Biochemist: What surface of the target does this binder cover?

Structural biologist: A patch of pyridoxamine 5'-phosphate oxidase from Alcaligenaceae, made of loops, short helical stretches and parts of strands, where exposed phenylalanines lie among charged side chains. All the structures and binding effects we discuss are computed, and none is measured in a laboratory.

Biochemist: The target sequence is: MSEQSELLKHLQQLLRSKRSASFATLTNQGEPFVSMVPFAIDTQHAHFVIHISEFAAHTRYLLQRPTASLMLCTSEEEDKPVHDLSRVTFQVNAIAQERGTTSWAYYRDVYLNRFPDVEFMTHFKDFNFFALEITRIRQVAGFGAAKTLDVSEVQSLIKTL

The starting minibinder, 94 residues long, is: SNYEKFMELVDKMLDLHDEMMKEREEIKEKGDSEEAYEKLQKKYLKKYKKITKQMAKKAKAFADETGDDDSEDVKFLKRMNRSFRLLIYEIFFF

Predicted complex (target, then binder):
């Protein structure tokens, strides 16, 4: 198995095991702001999907500056060095979904398939769906294995999930 | 009934959310102050928690009186109760 095939396998394992991510946005002054978001995966278009309220600061920042990052990381274990943690960072562009469109309804269905308990929140106007389009991927898959992955190959992987 | 009392609390929660939305629109009109948003969140967090605590009590009371955790009505109230707790996390604790 090639090095890139092995990296994609590790990425697949992360994507199958994690349903939340560290989420970085930019304040109005261009300063980094980090929060946590639950996410679903749109396997048709290879997007991440988030559903966040305008009462949360990261939503207001994202509406003004649609550039963001997601970082997925394996859980820390007491007897395991933190430098061994498998992790990936996705650079993304956020695409807000307008209520009343077929696209909005599609992303609602994708999100509720993963998080059915939040169905009633989709009726509140302060909540927004964003499709997160991947523009760059940087993966660290253990000691010494770090690479910027090819976006089209990662998109193909996501479509198989 | 405890089911009906739960649904009355749902209506109160919807009304509370509408109130918070109106105050949020006032903040937007005045220039989107982060300090004003923080003050708004602190004002409303306590009110949301009070209602969800009452909802949890009514959902439990209904489940106890039916004696069947697998009934569709008990499942529905448990799901709704969980959903309103998740709402608090999304609005106040992101």
């Amino acid at each position: 198995m090639s090095e890139q095939s092995e990296l994609l396998k590790h990425l697949q394992q992360l994507l199958r095991s994690k349903r939340s991510a560290s989420f970085a946005t930019l304040t109005n002054q261009g300063e980094p702001f980090v929060s946590m978001v639950p996410f679903a995966i749109d396997t048709q278009h290879a997007h991440f999907v988030i559903h966040i309220s305008e009462f949360a600061a990261h939503t207001r920042y994202l509406l003004q500056r649609p550039t963001a990052s997601l970082m997925l990381c394996t859980s820390e274990e007491e007897d395991k060095p933190v430098h061994d943690l498998s992790r990936v960072t996705f650079q993304v562009n956020a695409i807000a979904q307008e209520r009343g469109t077929t696209s909005w309804a599609y992303y609602r269905d994708v999100y509720l398939n993963r998080f059915p308990d939040v169905e009633f929140m989709t009726h509140f106007k302060d909540f927004n769906f964003f499709a997160l389009e991947i523009t760059r991927i940087r993966q660290v898959a253990g000691f010494g294995a770090a690479k910027t992955l090819d976006v089209s190959e990662v998109q193909s992987l996501i479509k198989t999930l | 009934s405890n089911y009906e009392k739960f649904m009355e609390l749902v209506d109160k929660m919807l009304d509370l959310h509408d109130e918070m939305m109106k105050e949020r629109e006032e903040i937007k009109e005045k220039g989107d102050s982060e300090e004003a948003y923080e003050k708004l969140q602190k004002k409303y967090l306590k009110k949301y928690k009070k209602i969800t605590k009452q909802m949890a009590k009514k959902a439990k009371a209904f489940a106890d009186e039916t004696g069947d955790d697998d009934s569709e009505d008990v499942k529905f109230l448990k799901r709704m109760n969980r959903s309103f707790r998740l709402l608090i996390y999304e609005i106040f604790f992101f």

How do they fit together?

Structural biologist: The binder's first and second helices meet the target's Phe55, with neighbouring Glu54 and Arg60 supplying charges. The first also reaches the target's Phe124 and Asp126, while the third lies along its Asp117, Phe120, Met121, Phe124 and Phe127. Each design is compared with the best so far, the incumbent.

Biochemist: What does R24Q, in the first helix, do?

Structural biologist: It ranks better than the start and becomes the incumbent. The binder's Arg24 forms a salt bridge with the target's Glu54 and rests against Phe55. Gln24 keeps the Phe55 contact and hydrogen-bonds to the Glu54 backbone, while the binder's Lys28 takes over the salt bridge. The gain may come from this division of labour, with a neutral amide on the backbone and a lysine on the charge.

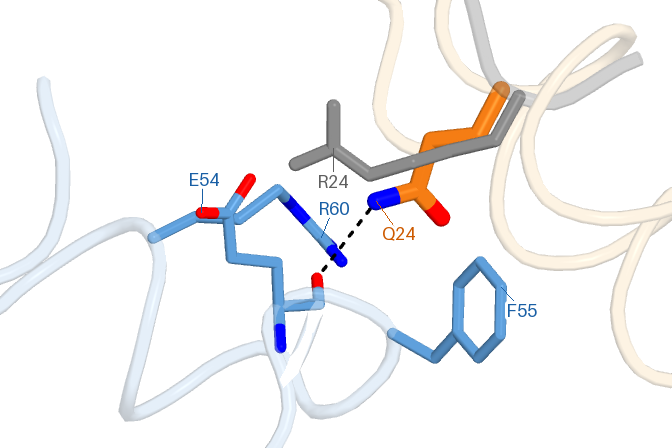
R24Q beside the target's Glu54, Phe55 and Arg60, with the old side chain gray, the new one orange and target residues blue. Only one of the repeated predictions is pictured each time, with dashes for its possible hydrogen bonds; a bond that most other predictions lack is treated as absent in the text.

Biochemist: And M20W, a turn earlier in that helix?

Structural biologist: That is predicted to bind worse, so Met20 stays. Methionine and tryptophan both lie against the target's Phe55, and a hydrogen bond appears elsewhere, from the binder's Asp32 to the target's Gln64. Those contacts don't explain the loss, though a rigid indole may fit less comfortably than a flexible chain.

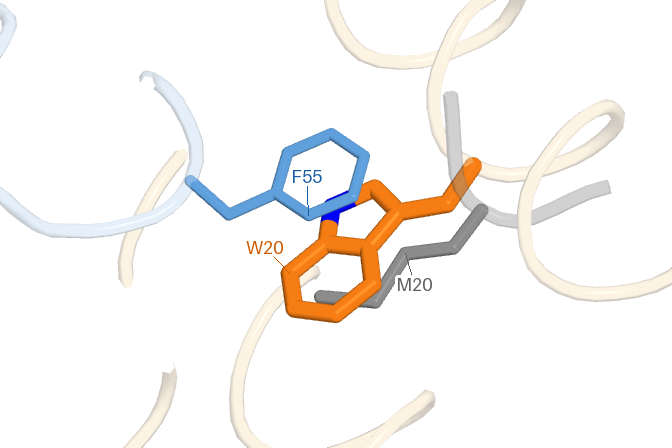
M20W next to the target's Phe55.

Biochemist: What about D32N, in the loop after the first helix?

Structural biologist: This swap is expected to help, and it is carried forward. The binder's Asp32 hydrogen-bonds to the target's Asn28, whereas Asn32 only grazes the target's Arg60. The amide keeps roughly the same shape without the negative charge, but the contacts give no clear reason why that is preferred.

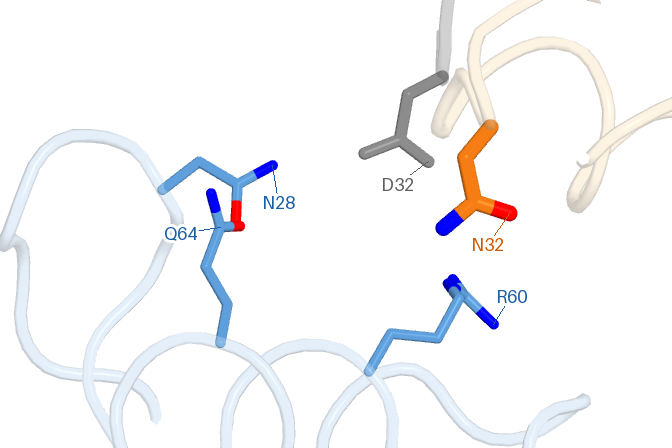
D32N with the target's Asn28, Arg60 and Gln64.

Biochemist: How does F84M fare, over in the third helix?

Structural biologist: It ranks about level, leaving the incumbent in place. Either binder side chain leans on the target's Phe120, which suggests that a hydrophobic surface is enough there, with or without a ring.

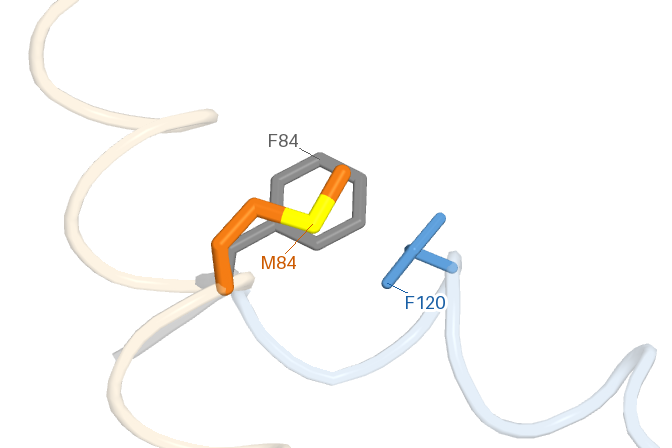
F84M against the target's Phe120.

Biochemist: What happens with L14W, in the first helix?

Structural biologist: Predicted binding is essentially unchanged, and Leu14 remains. The binder's leucine touches the target's Phe124, and tryptophan extends that to Phe120 and His123. There is apparently room for a large ring, but covering more surface brings no advantage here.

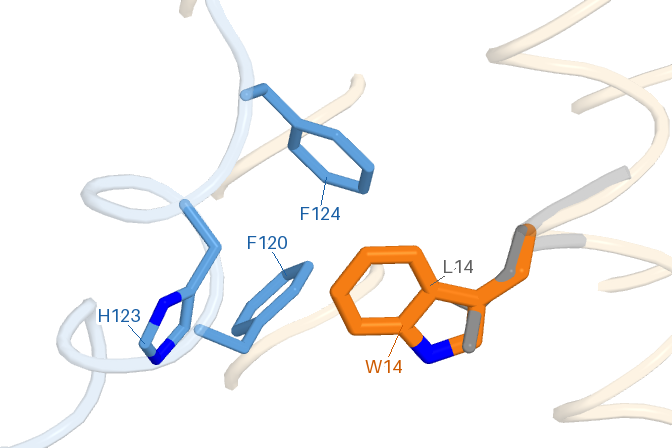
L14W among the target's Phe120, His123 and Phe124.

Biochemist: And M21E/E90Q, which changes the first and third helices together?

Structural biologist: The pair is predicted to bind better and becomes the incumbent. The binder's Met21 lies against the target's Phe55, Phe124 and Asp126. Glu21 instead hydrogen-bonds to the backbone of Lys125, although this puts its negative charge near Asp126. At binder position 90, glutamine keeps glutamate's contact with the target's Phe127 and adds a hydrogen bond to the His51 backbone. The binder's Phe94 also gains the target's Pro38.

A neutral amide plausibly suits an aromatic neighbour better than a carboxylate does, and it can donate a hydrogen bond. But the swaps come together, so neither can claim the credit.

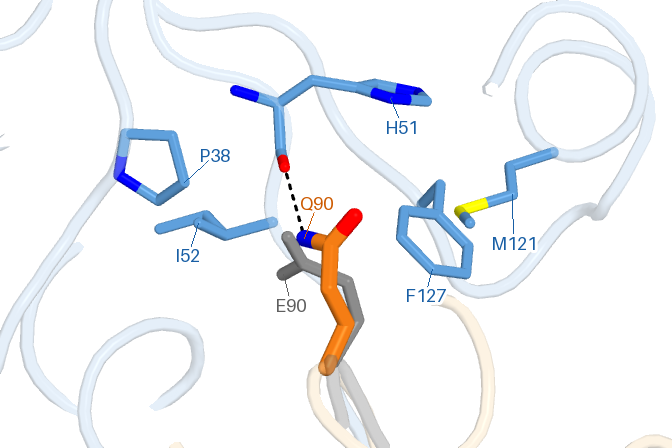
E90Q with the target's Pro38, His51, Ile52, Met121 and Phe127.

Biochemist: What comes of L86N/Q90N, both in the third helix?

Structural biologist: The ranking hardly moves, and neither swap is kept. The binder's Leu86 only brushes the target's Val118 and Met121, and Asn86 just brushes Met121. The shorter Asn90 still meets the target's Phe127 but loses the His51 bond. Meanwhile the binder's Glu21 loses its bond to the target's Lys125, and the binder's Phe94 shifts from Met36 and Pro38 to Phe33, Ala56 and Ala57 on the target. The new contacts may offset the lost ones.

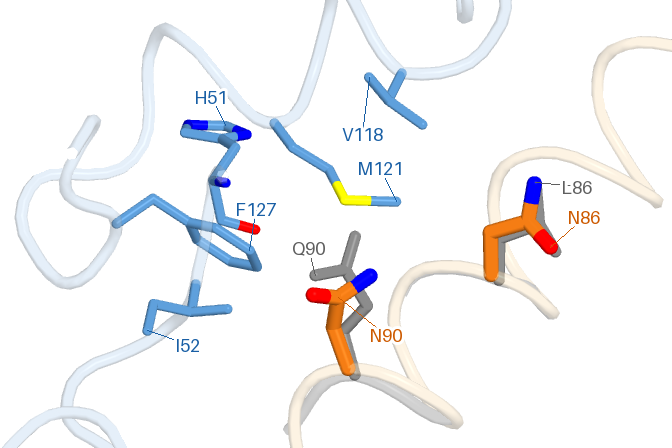
L86N/Q90N near the target's His51, Ile52, Val118, Met121 and Phe127.

Biochemist: What does L87P do in the same helix?

Structural biologist: It is expected neither to help nor to hurt, so Leu87 stays. The binder's leucine nestles among the target's Phe120, Met121, Phe124 and Phe127, and proline retains only Phe120 and Met121. Nearby contacts shift: the binder's Gln90 reaches the target's Met121, while Phe94 leaves the target's Met36 and Pro38. Proline usually strains a helix, and the contacts don't explain this tolerance, so I would treat it cautiously.

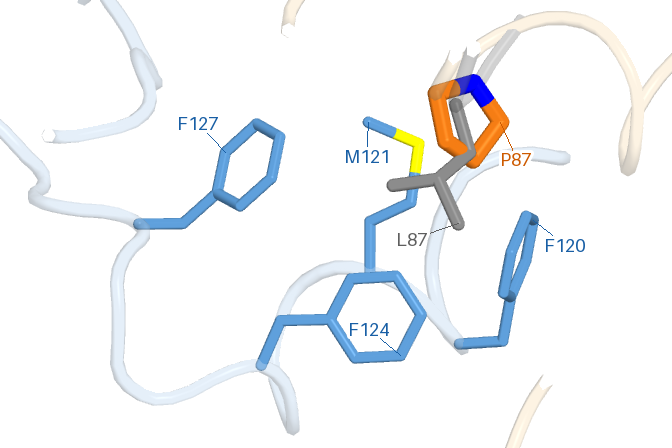
L87P facing the target's Phe120, Met121, Phe124 and Phe127.

Biochemist: And Q90N by itself?

Structural biologist: It ranks alongside the incumbent, which keeps Gln90. Again the binder's asparagine holds on to the target's Phe127 without the His51 bond. The binder's Glu21 trades the target's Lys125 for Phe55, and Phe94 moves toward the target's Phe33 and Ala56. So these backbone hydrogen bonds look dispensable, and comparison with the earlier pair suggests that L86N makes little difference.

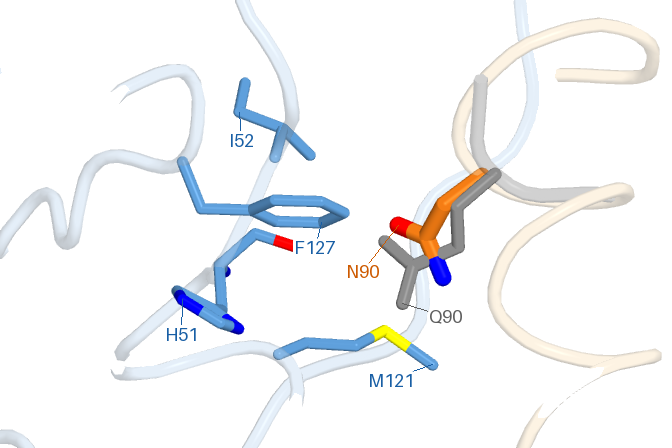
Q90N with the target's His51, Ile52, Met121 and Phe127.

Biochemist: How about Y37I, in the second helix?

Structural biologist: That swap is expected to hurt and is dropped. The binder's Tyr37 spans the target's Phe55 and Arg60, but isoleucine reaches only Arg60. The binder's Gln24 also loses its hydrogen bond to the target's Glu54. The long, flat ring probably links this part of the interface in a way a short, branched side chain cannot.

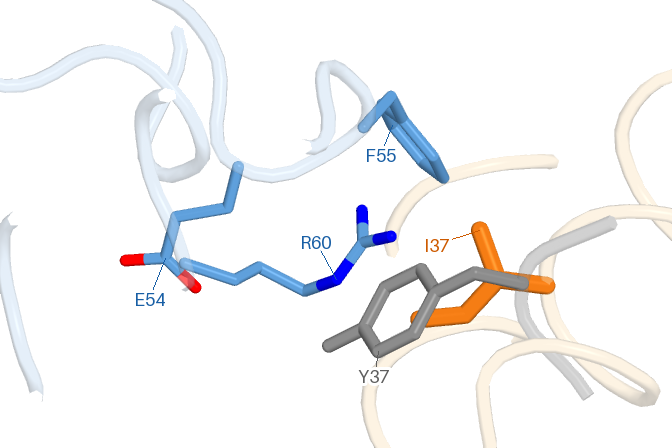
Y37I beside the target's Glu54, Phe55 and Arg60.

Biochemist: What is the result for K28A/L87G, in the first and third helices?

Structural biologist: It is predicted to bind far worse, and the incumbent stands. The binder's Ala28 has no stable contact in place of lysine's salt bridge to the target's Glu54. Gly87 leaves the target's phenylalanine cluster, keeping just a glancing touch on Met121. The binder's His17, Glu21 and Gln24 lose their respective contacts with the target's Phe55, Lys125 and Glu54. New ones, from the binder's Phe76 and Met80 to the target's Phe120 and from its Arg79 to the target's Glu119, don't compensate.

Either swap could be responsible. Since proline is tolerated at 87, we cannot say that leucine itself is required.

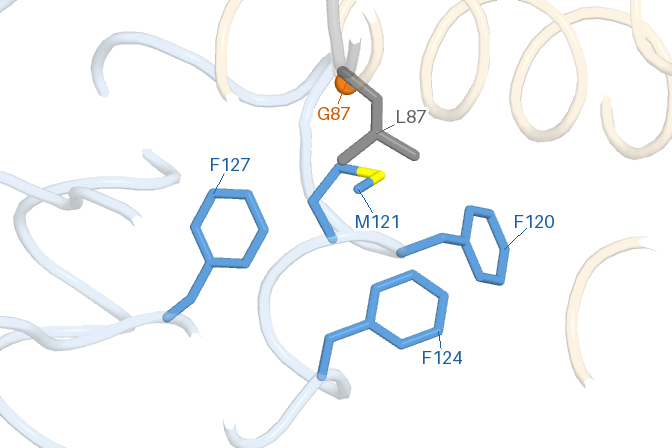
L87G with the target's Phe120, Met121, Phe124 and Phe127.

Biochemist: Back in the first helix, what does E21L do?

Structural biologist: There is no real change in rank, so Glu21 is retained. The binder's Leu21 gives up the bond to the target's Lys125 backbone, removes the like charge near Asp126, and rests on Phe55 and Asp126. The binder's Glu34 also meets the target's Tyr61. Losing a hydrogen bond may be balanced by better packing and less repulsion.

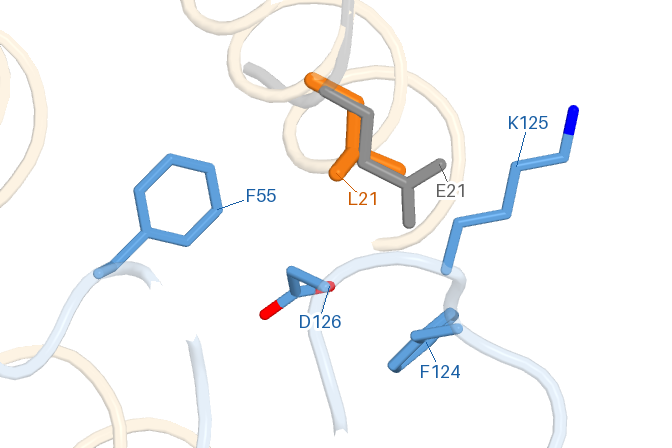
E21L among the target's Phe55, Phe124, Lys125 and Asp126.

Biochemist: And F84Y/L86Y, in the third helix?

Structural biologist: Binding is predicted to stay much the same, and the pair is set aside. The binder's Tyr84 meets the target's Phe120 just as phenylalanine does. Tyr86 makes fuller contact than leucine, with the target's Pro38, Val118 and Met121, but the binder's Phe94 loses Pro38. Both positions seem to accept tyrosine with no net benefit.

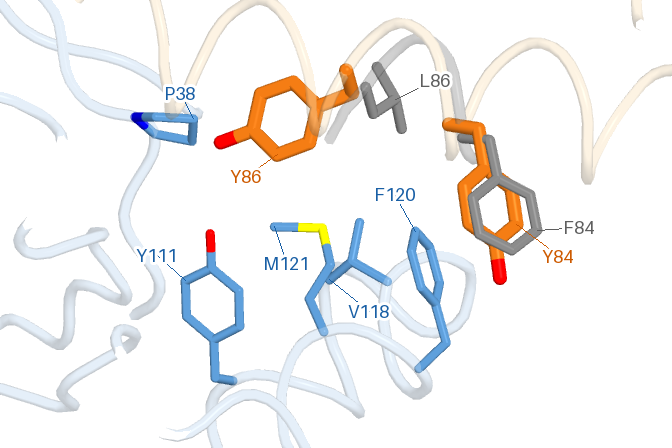
F84Y/L86Y with the target's Pro38, Tyr111, Val118, Phe120 and Met121.

Biochemist: How does E21D/S83A compare, in the first and third helices?

Structural biologist: It ranks roughly even, so the incumbent holds. The binder's Asp21 loses the bond to the target's Lys125 while staying near Asp126. Ala83 lacks serine's hydroxyl and its bond to the target's Asp117 backbone, but sits against Asp117 and Phe120. Neither hydrogen bond appears essential.

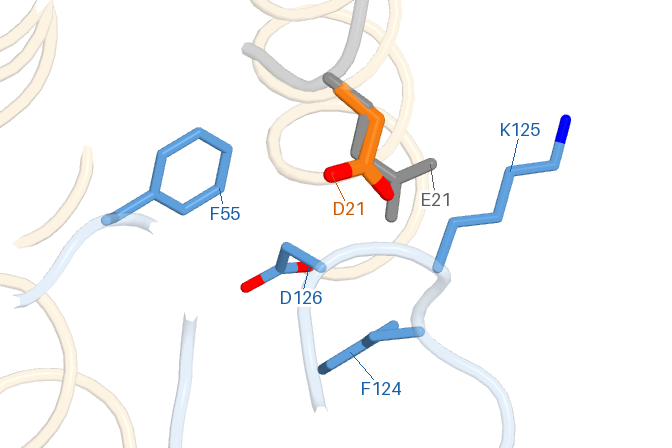
E21D near the target's Phe55, Phe124, Lys125 and Asp126.

Biochemist: What about I91K/F94S, at the binder's C-terminal end?

Structural biologist: This design ranks far worse and is discarded. The binder's Ile91 touches the target's Phe55 and Phe127. Lys91 keeps Phe127 and forms a salt bridge with Asp126, but loses Phe55. The binder's Phe94 covers the target's Met36, Pro38 and His58, whereas serine only skims that area. The binder's His17 also loses the target's Phe55, and Gln90 its bond to the target's His51. A salt bridge probably cannot replace so much hydrophobic contact, though we can't divide the blame between the swaps.

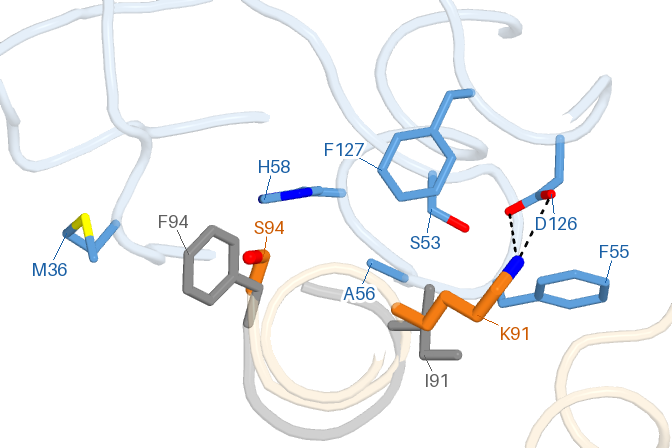
I91K/F94S with the target's Met36, Ser53, Phe55, Ala56, His58, Asp126 and Phe127.

Biochemist: And F94Y, at the binder's tip?

Structural biologist: It ranks about the same, and Phe94 stays. Tyrosine exchanges the firmer contacts for light ones with the target's Met36, Ala56, Ala57 and His58. The exact seating of this terminal ring seems to matter little.

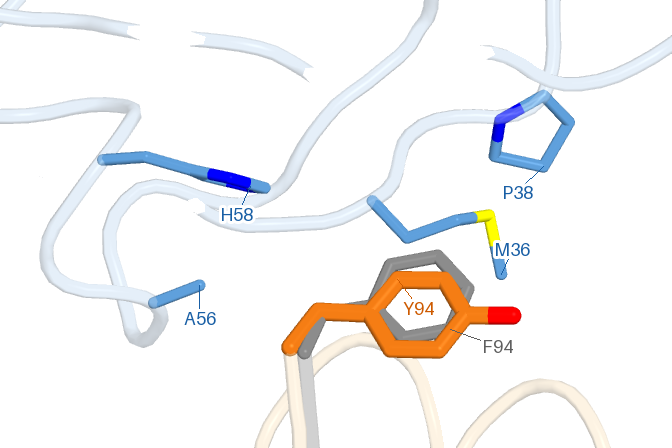
F94Y by the target's Met36, Pro38, Ala56 and His58.

Biochemist: Which design is best overall?

Structural biologist: The one carrying M21E/R24Q/D32N/E90Q. It ranks far better than the start, and its interface is predicted with confidence. Its sequence is: SNYEKFMELVDKMLDLHDEMEKEQEEIKEKGNSEEAYEKLQKKYLKKYKKITKQMAKKAKAFADETGDDDSEDVKFLKRMNRSFRLLIYQIFFF

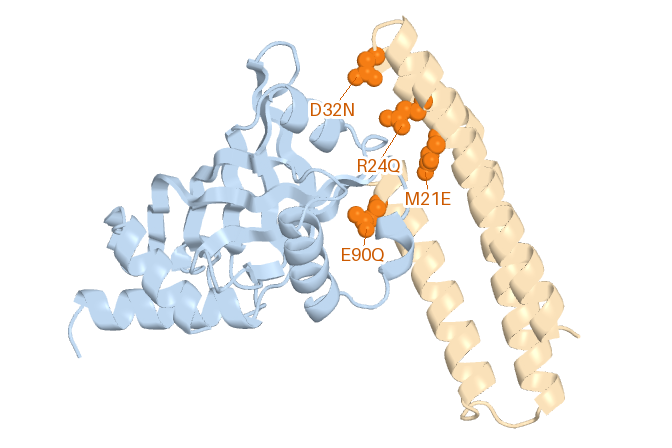
The whole final complex, with the target pale blue, the binder pale orange and side chains that differ from the start as orange spheres.

Biochemist: So what does this target want from a binder?

Structural biologist: The predictions favor close packing around its phenylalanines. The binder's His17, Met20, Tyr37, Leu40 and Ile91 surround the target's Phe55, with methionine preferred to tryptophan at 20 and tyrosine to isoleucine at 37. Nonpolar side chains at binder positions 14, 84, 87 and 91 cover the target's Phe120, Met121, Phe124 and Phe127, and either aromatic ring tried serves at 94.

Among the binder's polar positions, they favor Gln24 with Lys28 facing the target's Glu54, and neutral Asn32. Either amide is accepted at 90, and positions 21, 83 and 86 look permissive. The combinations most to avoid strip Lys28 and Leu87 together, or make both 91 and 94 polar. Extra bulk or an extra salt bridge does not in itself bring better predicted binding.